The target was the ribosomal-processing cysteine protease Prp.

Target sequence: MTSAKLTSKRDEQGKITYALDIKEHADESHVCFAISTLVHTVSDMVERLESSIDINPGDVVISFTSHPDNVNEMIYARIIYTFACKMLTILEEGYPKNIKVIMP

Starting binder sequence: SLFALDDDDDDDDASYALYFIIDLFLKVFRSLFASEEFKELVELKKDKGSVIEILIKLFKGAISSKSFKKFLKNGKPGKFFSFS

Modelled complex:
Amino acid sequence: MTSAKLTSKRDEQGKITYALDIKEHADESHVCFAISTLVHTVSDMVERLESSIDINPGDVVISFTSHPDNVNEMIYARIIYTFACKMLTILEEGYPKNIKVIMP
Amino acid sequence: SLFALDDDDDDDDASYALYFIIDLFLKVFRSLFASEEFKELVELKKDKGSVIEILIKLFKGAISSKSFKKFLKNGKPGKFFSFS
């Protein structure tokens, strides 16, 4: 079963750090395909931000940060994070035995 | 190989995978456009078109990735071993 944890945290300066933490391999091919697609796309798009990308078999940690002084950066990062949240939630709804989504 | 749960089964897997991801993206976009997050972003930018443009980049990035293209051409979901 895949575990996907999504977090966002605002600091005192108004910076927002988003994180995707995806553990365990998927034992369902549709879930596996969708997660790989999402991870690849998010990784490519957040590369131009302040980010950390650590992709290993069964262990994906991606974090990226937006600065409050840059409205375009804020919108860009938030859309990517929101898209990831929606996709993973819809996957969990369709495949509840194969993926668990955690948004603390 | 990018995936390692099961080996190939059917010749129709590529078509099925394409329908699956398109349907998934449509559901995600529908959910996003109805969301408070989207309304907030449109208000912040005061330009709905710019927000939609970023979403189109997400979709284009997904279907343009080497991993996605290789998966479609092989016609099989494959086994899941890595995200590379």

All structures and outcomes reported here were predicted by computation, and none was measured in the laboratory.

## Variant 1: F3->Y

The edit F3->Y, in the binder's N-terminal loop, was predicted to leave the stability of the complex essentially unchanged. Neither ring made a persistent contact with the target, so the added hydroxyl presumably had no partner. The starting design remained the current lead.

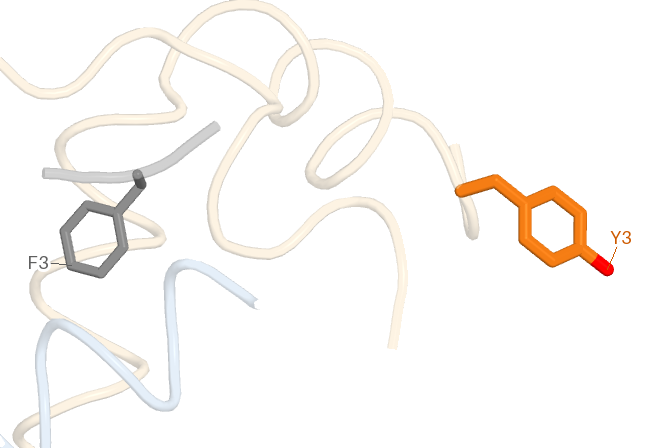
F3->Y, with the old binder laid onto the new pose, the old side chain in gray and the new one in orange; target residues, blue in close-ups, are too distant to appear here. Dashes in these pictures mark polar contacts in a single prediction; some don't hold up in repeat predictions, and the text doesn't count them.

## Variant 2: Edits in four helices

The combination F20->I + L44->F + I54->V + F71->Y was predicted to destabilize the complex and was discarded. In the current lead, binder F20 lay against target H30, F33, A34 and Y95, and binder F71 also met target F33. Binder L44 and I54 together covered target V71, I75, Y76 and I79. The variant could not be placed reliably on the target, so its contacts were unknown, and no single edit could be blamed.

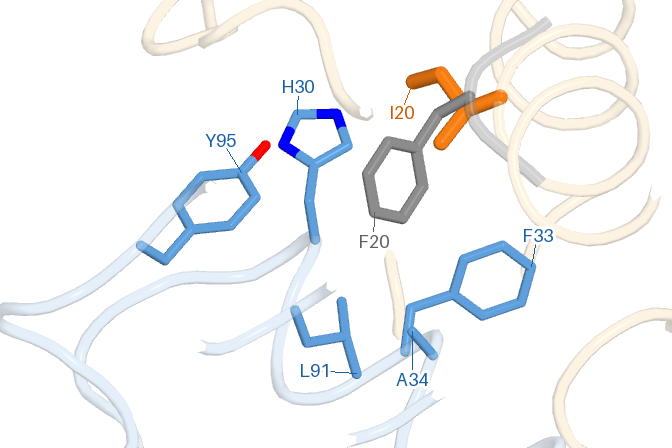
F20->I, shown with target H30, F33, A34, L91 and Y95.

## Variant 3: F71->L

In helix 4, F71->L made no appreciable difference to predicted stability and was not kept. Leucine rested on target F33 as phenylalanine had, suggesting that an aliphatic side chain could supply this hydrophobic contact.

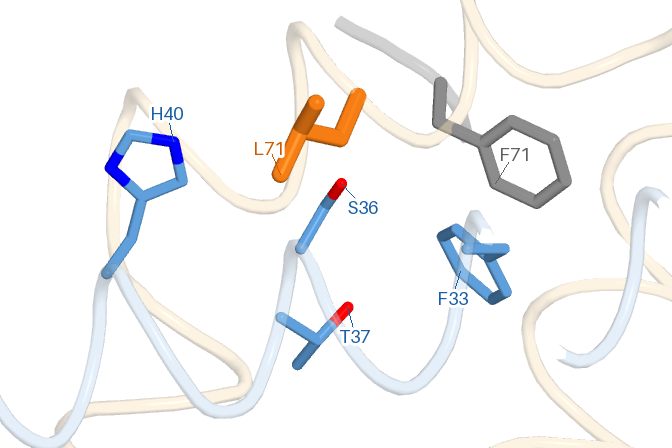
F71->L beside target F33, S36, T37 and H40, with the old binder superimposed on the new pose.

## Variant 4: A17->Y

The helix 1 edit A17->Y was predicted to stabilize the complex. Alanine had only grazed target F33, whereas tyrosine lay against target S29, H30 and F33 and formed a hydrogen bond to S29. A large ring with a polar tip probably suited this partly aromatic, partly polar surface, most of which a methyl group could not reach. The variant became the current lead.

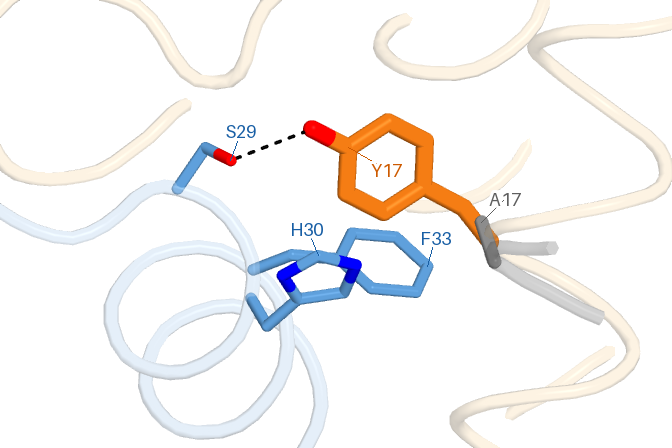
A17->Y with target S29, H30 and F33.

## Variant 5: Positions 37, 62, 67 and 83

Together, E37->M + A62->Y + S67->D + F83->R were predicted to have little net effect on stability. In helix 2, M37 extended a contact with target T82 to R78 and I79. In helix 3, Y62 exchanged target T41 for T37, L38 and M87 and hydrogen-bonded to the backbone of target A34. In helix 4, D67 bonded to target S36 where serine had bonded to H40, while R83 in the binder's tail lost touch with target P57. The binder also shifted on the target, and gains may have offset losses. None of the edits was retained.

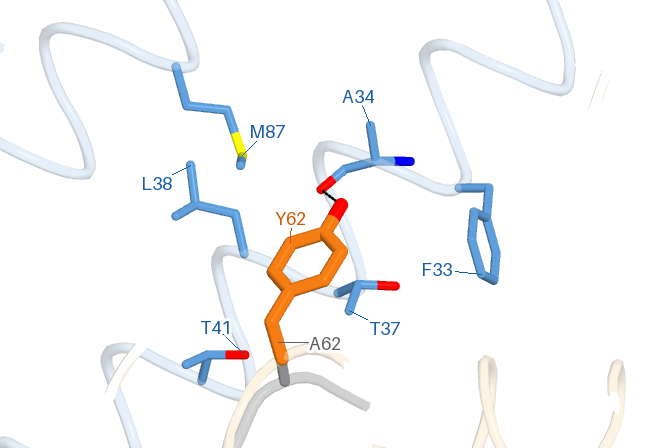
A62->Y among target F33, A34, T37, L38, T41 and M87.

## Variant 6: Positions 17, 20, 79 and 81

The set Y17->D + F20->M + K79->F + F81->E was predicted to destabilize the complex severely and was dropped. Binder Y17 and F20 had covered target S29, H30, F33 and Y95. In the binder's C-terminal loop, F81 had rested on target G58 and V60, and K79 had skimmed target H25. No dependable arrangement emerged for the variant. Removing three contacting rings, two in favor of acids, was a plausible cause, although the edits were not separated.

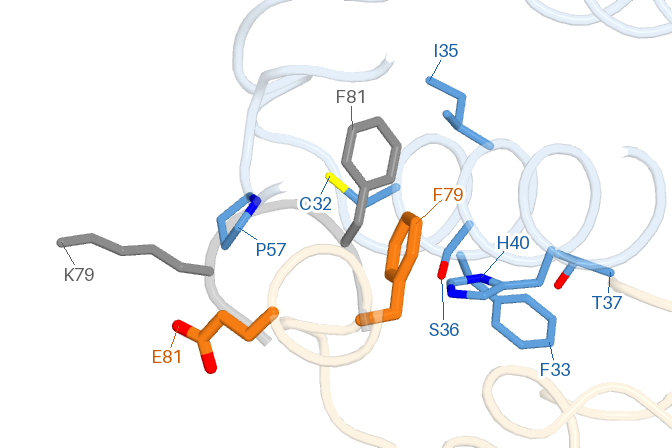
F81->E and K79->F, with the variant laid onto the earlier design's pose near target C32, F33, I35, S36, T37, H40 and P57.

## Variant 7: F80->N

Predicted stability held steady with F80->N, in the C-terminal loop. Phenylalanine had touched target H25 and G58, while asparagine found no lasting partner. The neighboring binder F81 gained a backbone hydrogen bond to target H25, so the loop may have adjusted to compensate. The current lead kept F80.

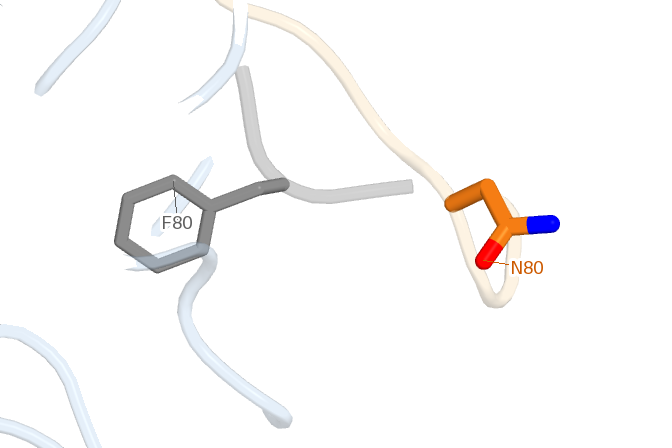
F80->N, with the old binder overlaid on the new pose and no target residue near enough to draw.

## Variant 8: F83->L

The binder edit F83->L was predicted neither to stabilize nor to destabilize the complex, and was set aside. Leucine gave up the contact with target P57, as arginine had in variant 5, which suggested that this contact near the chain end contributed little.

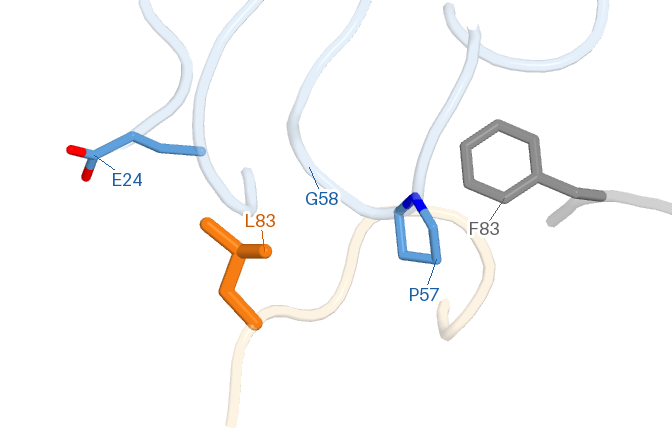
Binder F83->L near target E24, P57 and G58, with the old binder laid onto the new pose.

## Variant 9: V51->I

A large stabilization of the complex was predicted for V51->I in helix 3, and this variant became the current lead. Both side chains met target I79. Elsewhere, binder F25 gained target T37, while binder K27, L44 and L55 lost contacts. The extra carbon may have improved the fit against a hydrophobic surface, but the contacts did not explain the size of the effect.

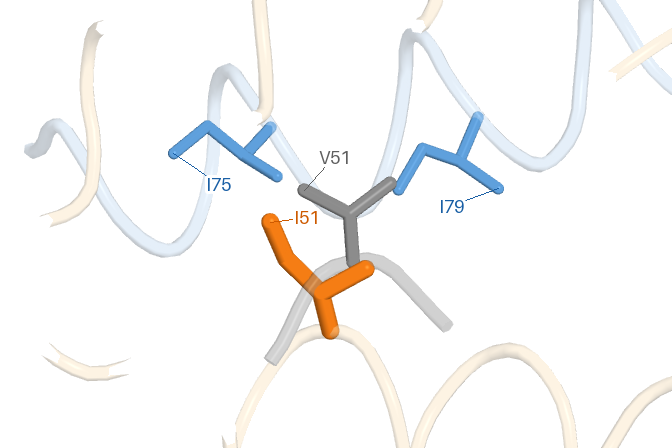
V51->I beside target I75 and I79.

## Variant 10: L24->F

With L24->F in helix 1, the complex was predicted to be destabilized. The ring kept leucine's contacts with target M87, I90 and L91 and added A34. However, binder Y17 lost its hydrogen bond and packing with target S29, and binder I21 lost target A34. Although other contacts formed, the bulkier residue may have disturbed the seating of the helix. L24 was retained.

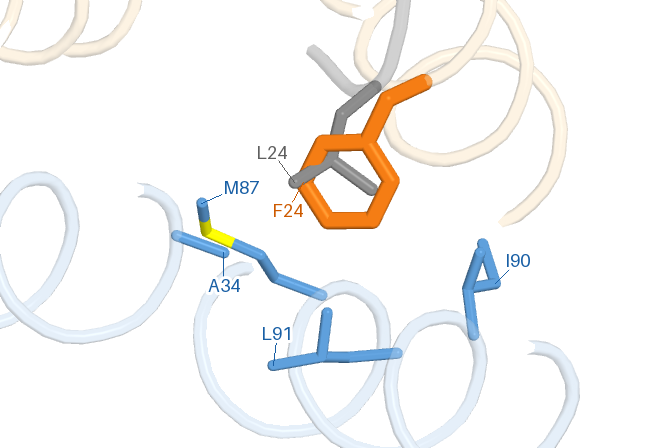
L24->F with target A34, M87, I90 and L91.

## Variant 11: G61->K

The helix 3 edit G61->K left predicted stability about where it was. Glycine had scarcely reached target T37 and T41, whereas lysine lay along target D44 and M45. No salt bridge to D44 appeared, and the added contact may only have repaid the cost of ordering a flexible side chain. The edit was not adopted.

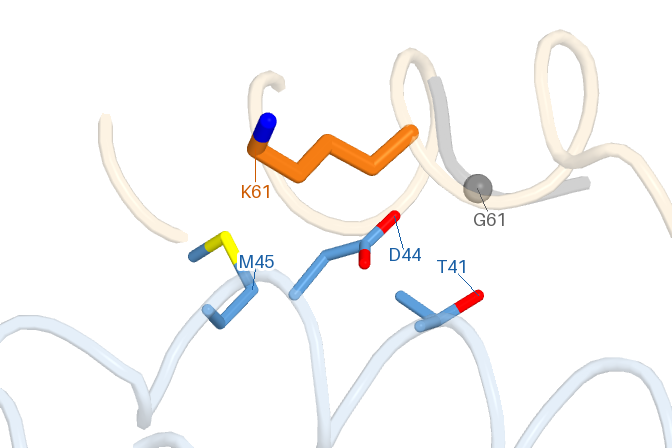
G61->K near target T41, D44 and M45.

## Variant 12: L41->A

In helix 2, L41->A was predicted to be neutral for the complex. Alanine still met target I75 and I79 but no longer reached R78. Binder F38 gained a contact with target I79 as binder I51 lost one, so local repacking may have absorbed the change. Leucine stayed in the current lead.

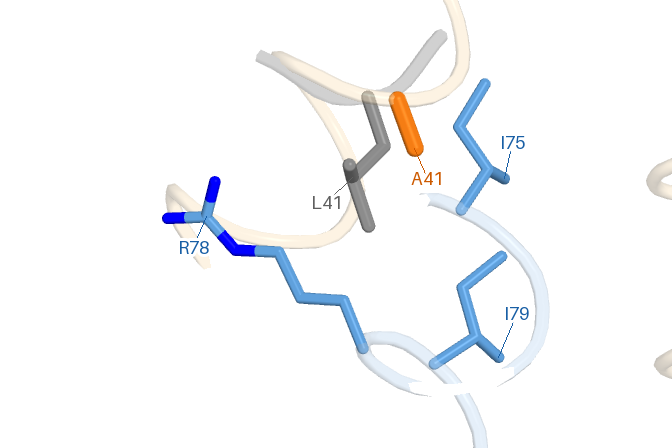
L41->A with target I75, R78 and I79.

## Variant 13: Positions 28, 45, 57 and 58

Introduced together, V28->A + K45->A + K57->E + L58->I were predicted to stabilize the complex. In helix 3, K57 had placed a positive charge near target R48, and glutamate formed a salt bridge there instead. Binder I58 preserved the contacts with target M45 and F83. In helix 1, A28 kept target F83 and M87 but released K86 and I90, while A45, in a binder loop, lost a hydrogen bond to target N72 and only brushed I75. Replacing repulsion with attraction was a plausible source of the gain, but no variant isolated it. All four edits entered the current lead.

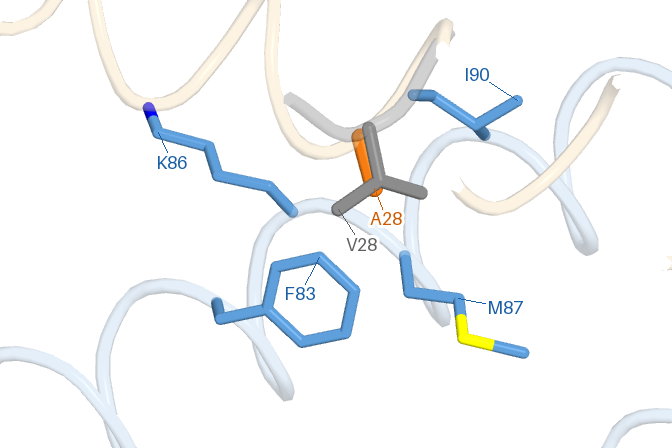
V28->A with target F83, K86, M87 and I90.

## Variant 14: F20->R

Destabilization of the complex was predicted for F20->R in helix 1. Phenylalanine had packed against target H30 and Y95. Arginine hydrogen-bonded to both but packed only against H30, and binder Y17 lost target F33. The polar bonds apparently did not replace the aromatic packing, a reading consistent with the combinations containing isoleucine or methionine here. F20 was kept.

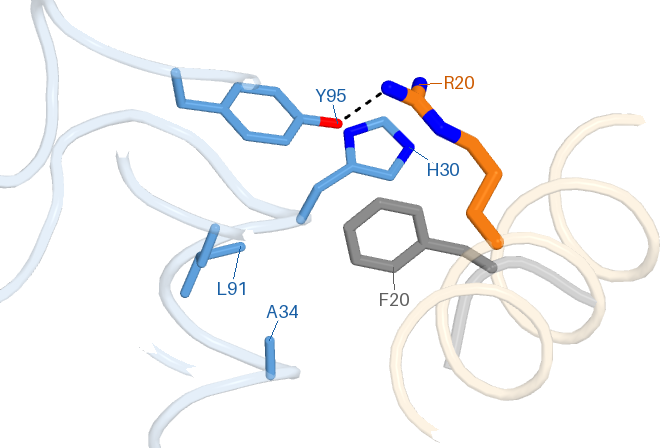
F20->R among target H30, A34, L91 and Y95.

## Variant 15: Positions 17, 41, 46 and 58

The edits Y17->K + L41->A + K46->G + I58->F were predicted to destabilize the complex strongly and were rejected. Binder K17 kept the hydrogen bond to target S29 but lost H30, and binder A41 made only glancing contact with target I75 and R78. Binder loop position 46 had no steady partner before or after. Binder F58 added target I80 to M45 and F83. Since L41->A alone had been neutral in an earlier lead, loss of the ring at 17 or crowding at 58 seemed likelier causes, though neither was tested separately.

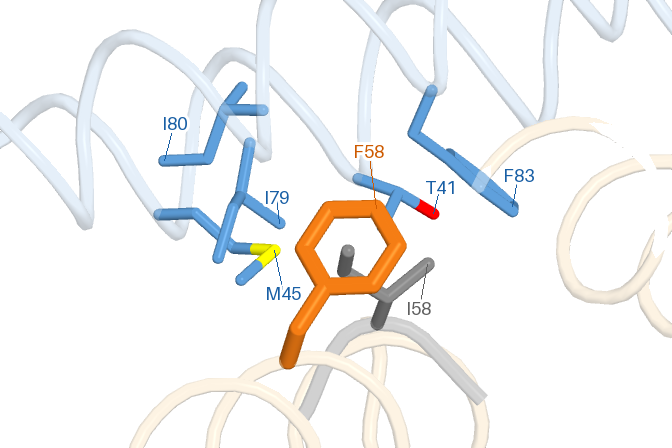
I58->F with target T41, M45, I79, I80 and F83.

## Variant 16: S67->A

The helix 4 edit S67->A was predicted to destabilize the complex and was not carried forward. Serine had lightly touched target H40, whereas alanine rested on target S36, and further contacts appeared elsewhere. These changes offered no clear explanation for the outcome.

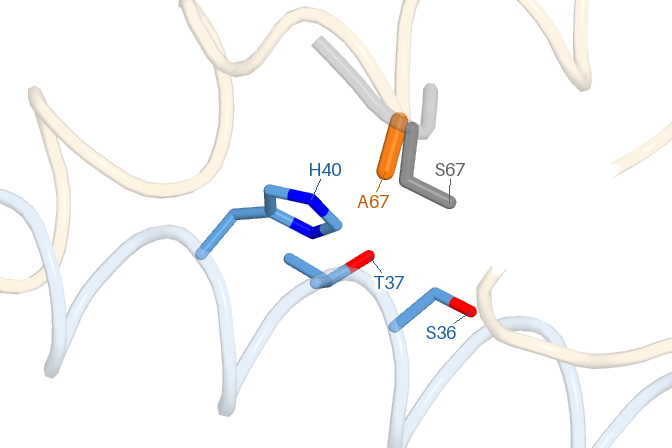
S67->A near target S36, T37 and H40.

## What the predictions favored

The best design was variant 13, which carried A17->Y + V28->A + K45->A + V51->I + K57->E + L58->I and was predicted to form a far more stable complex than the starting binder. Its interface was modelled with confidence.

Final binder sequence: SLFALDDDDDDDDASYYLYFIIDLFLKAFRSLFASEEFKELVELAKDKGSIIEILIEIFKGAISSKSFKKFLKNGKPGKFFSFS

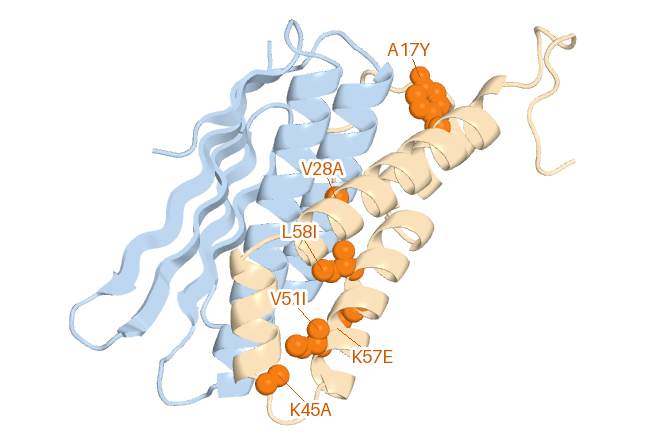
The whole final complex, with the target in pale blue, the binder in pale orange and the side chains that differ from the start as orange spheres.

The predictions favored a largely hydrophobic interface built around binder helix 1. Aromatic residues at binder positions 17 and 20 suited target S29, H30, F33 and Y95, with Y17 adding a hydrogen bond. Binder I21, L24, F25, A28 and F29 continued this face across target A34, T37, F83, M87 and I90. From helices 2 and 3, aliphatic side chains at 41, 44, 51 and 54 covered the patch around target I75 and I79, with isoleucine strongly preferred to valine at 51. An acid at binder 57, facing target R48, and isoleucine at 58 were supported only as part of a group.

Single edits at binder positions 3, 41, 61, 71, 80 and 83 made little difference. The changes to avoid, according to the predictions, were phenylalanine at binder 24, arginine at 20, alanine at 67, and combinations that removed the aromatic ring at 17 or 20.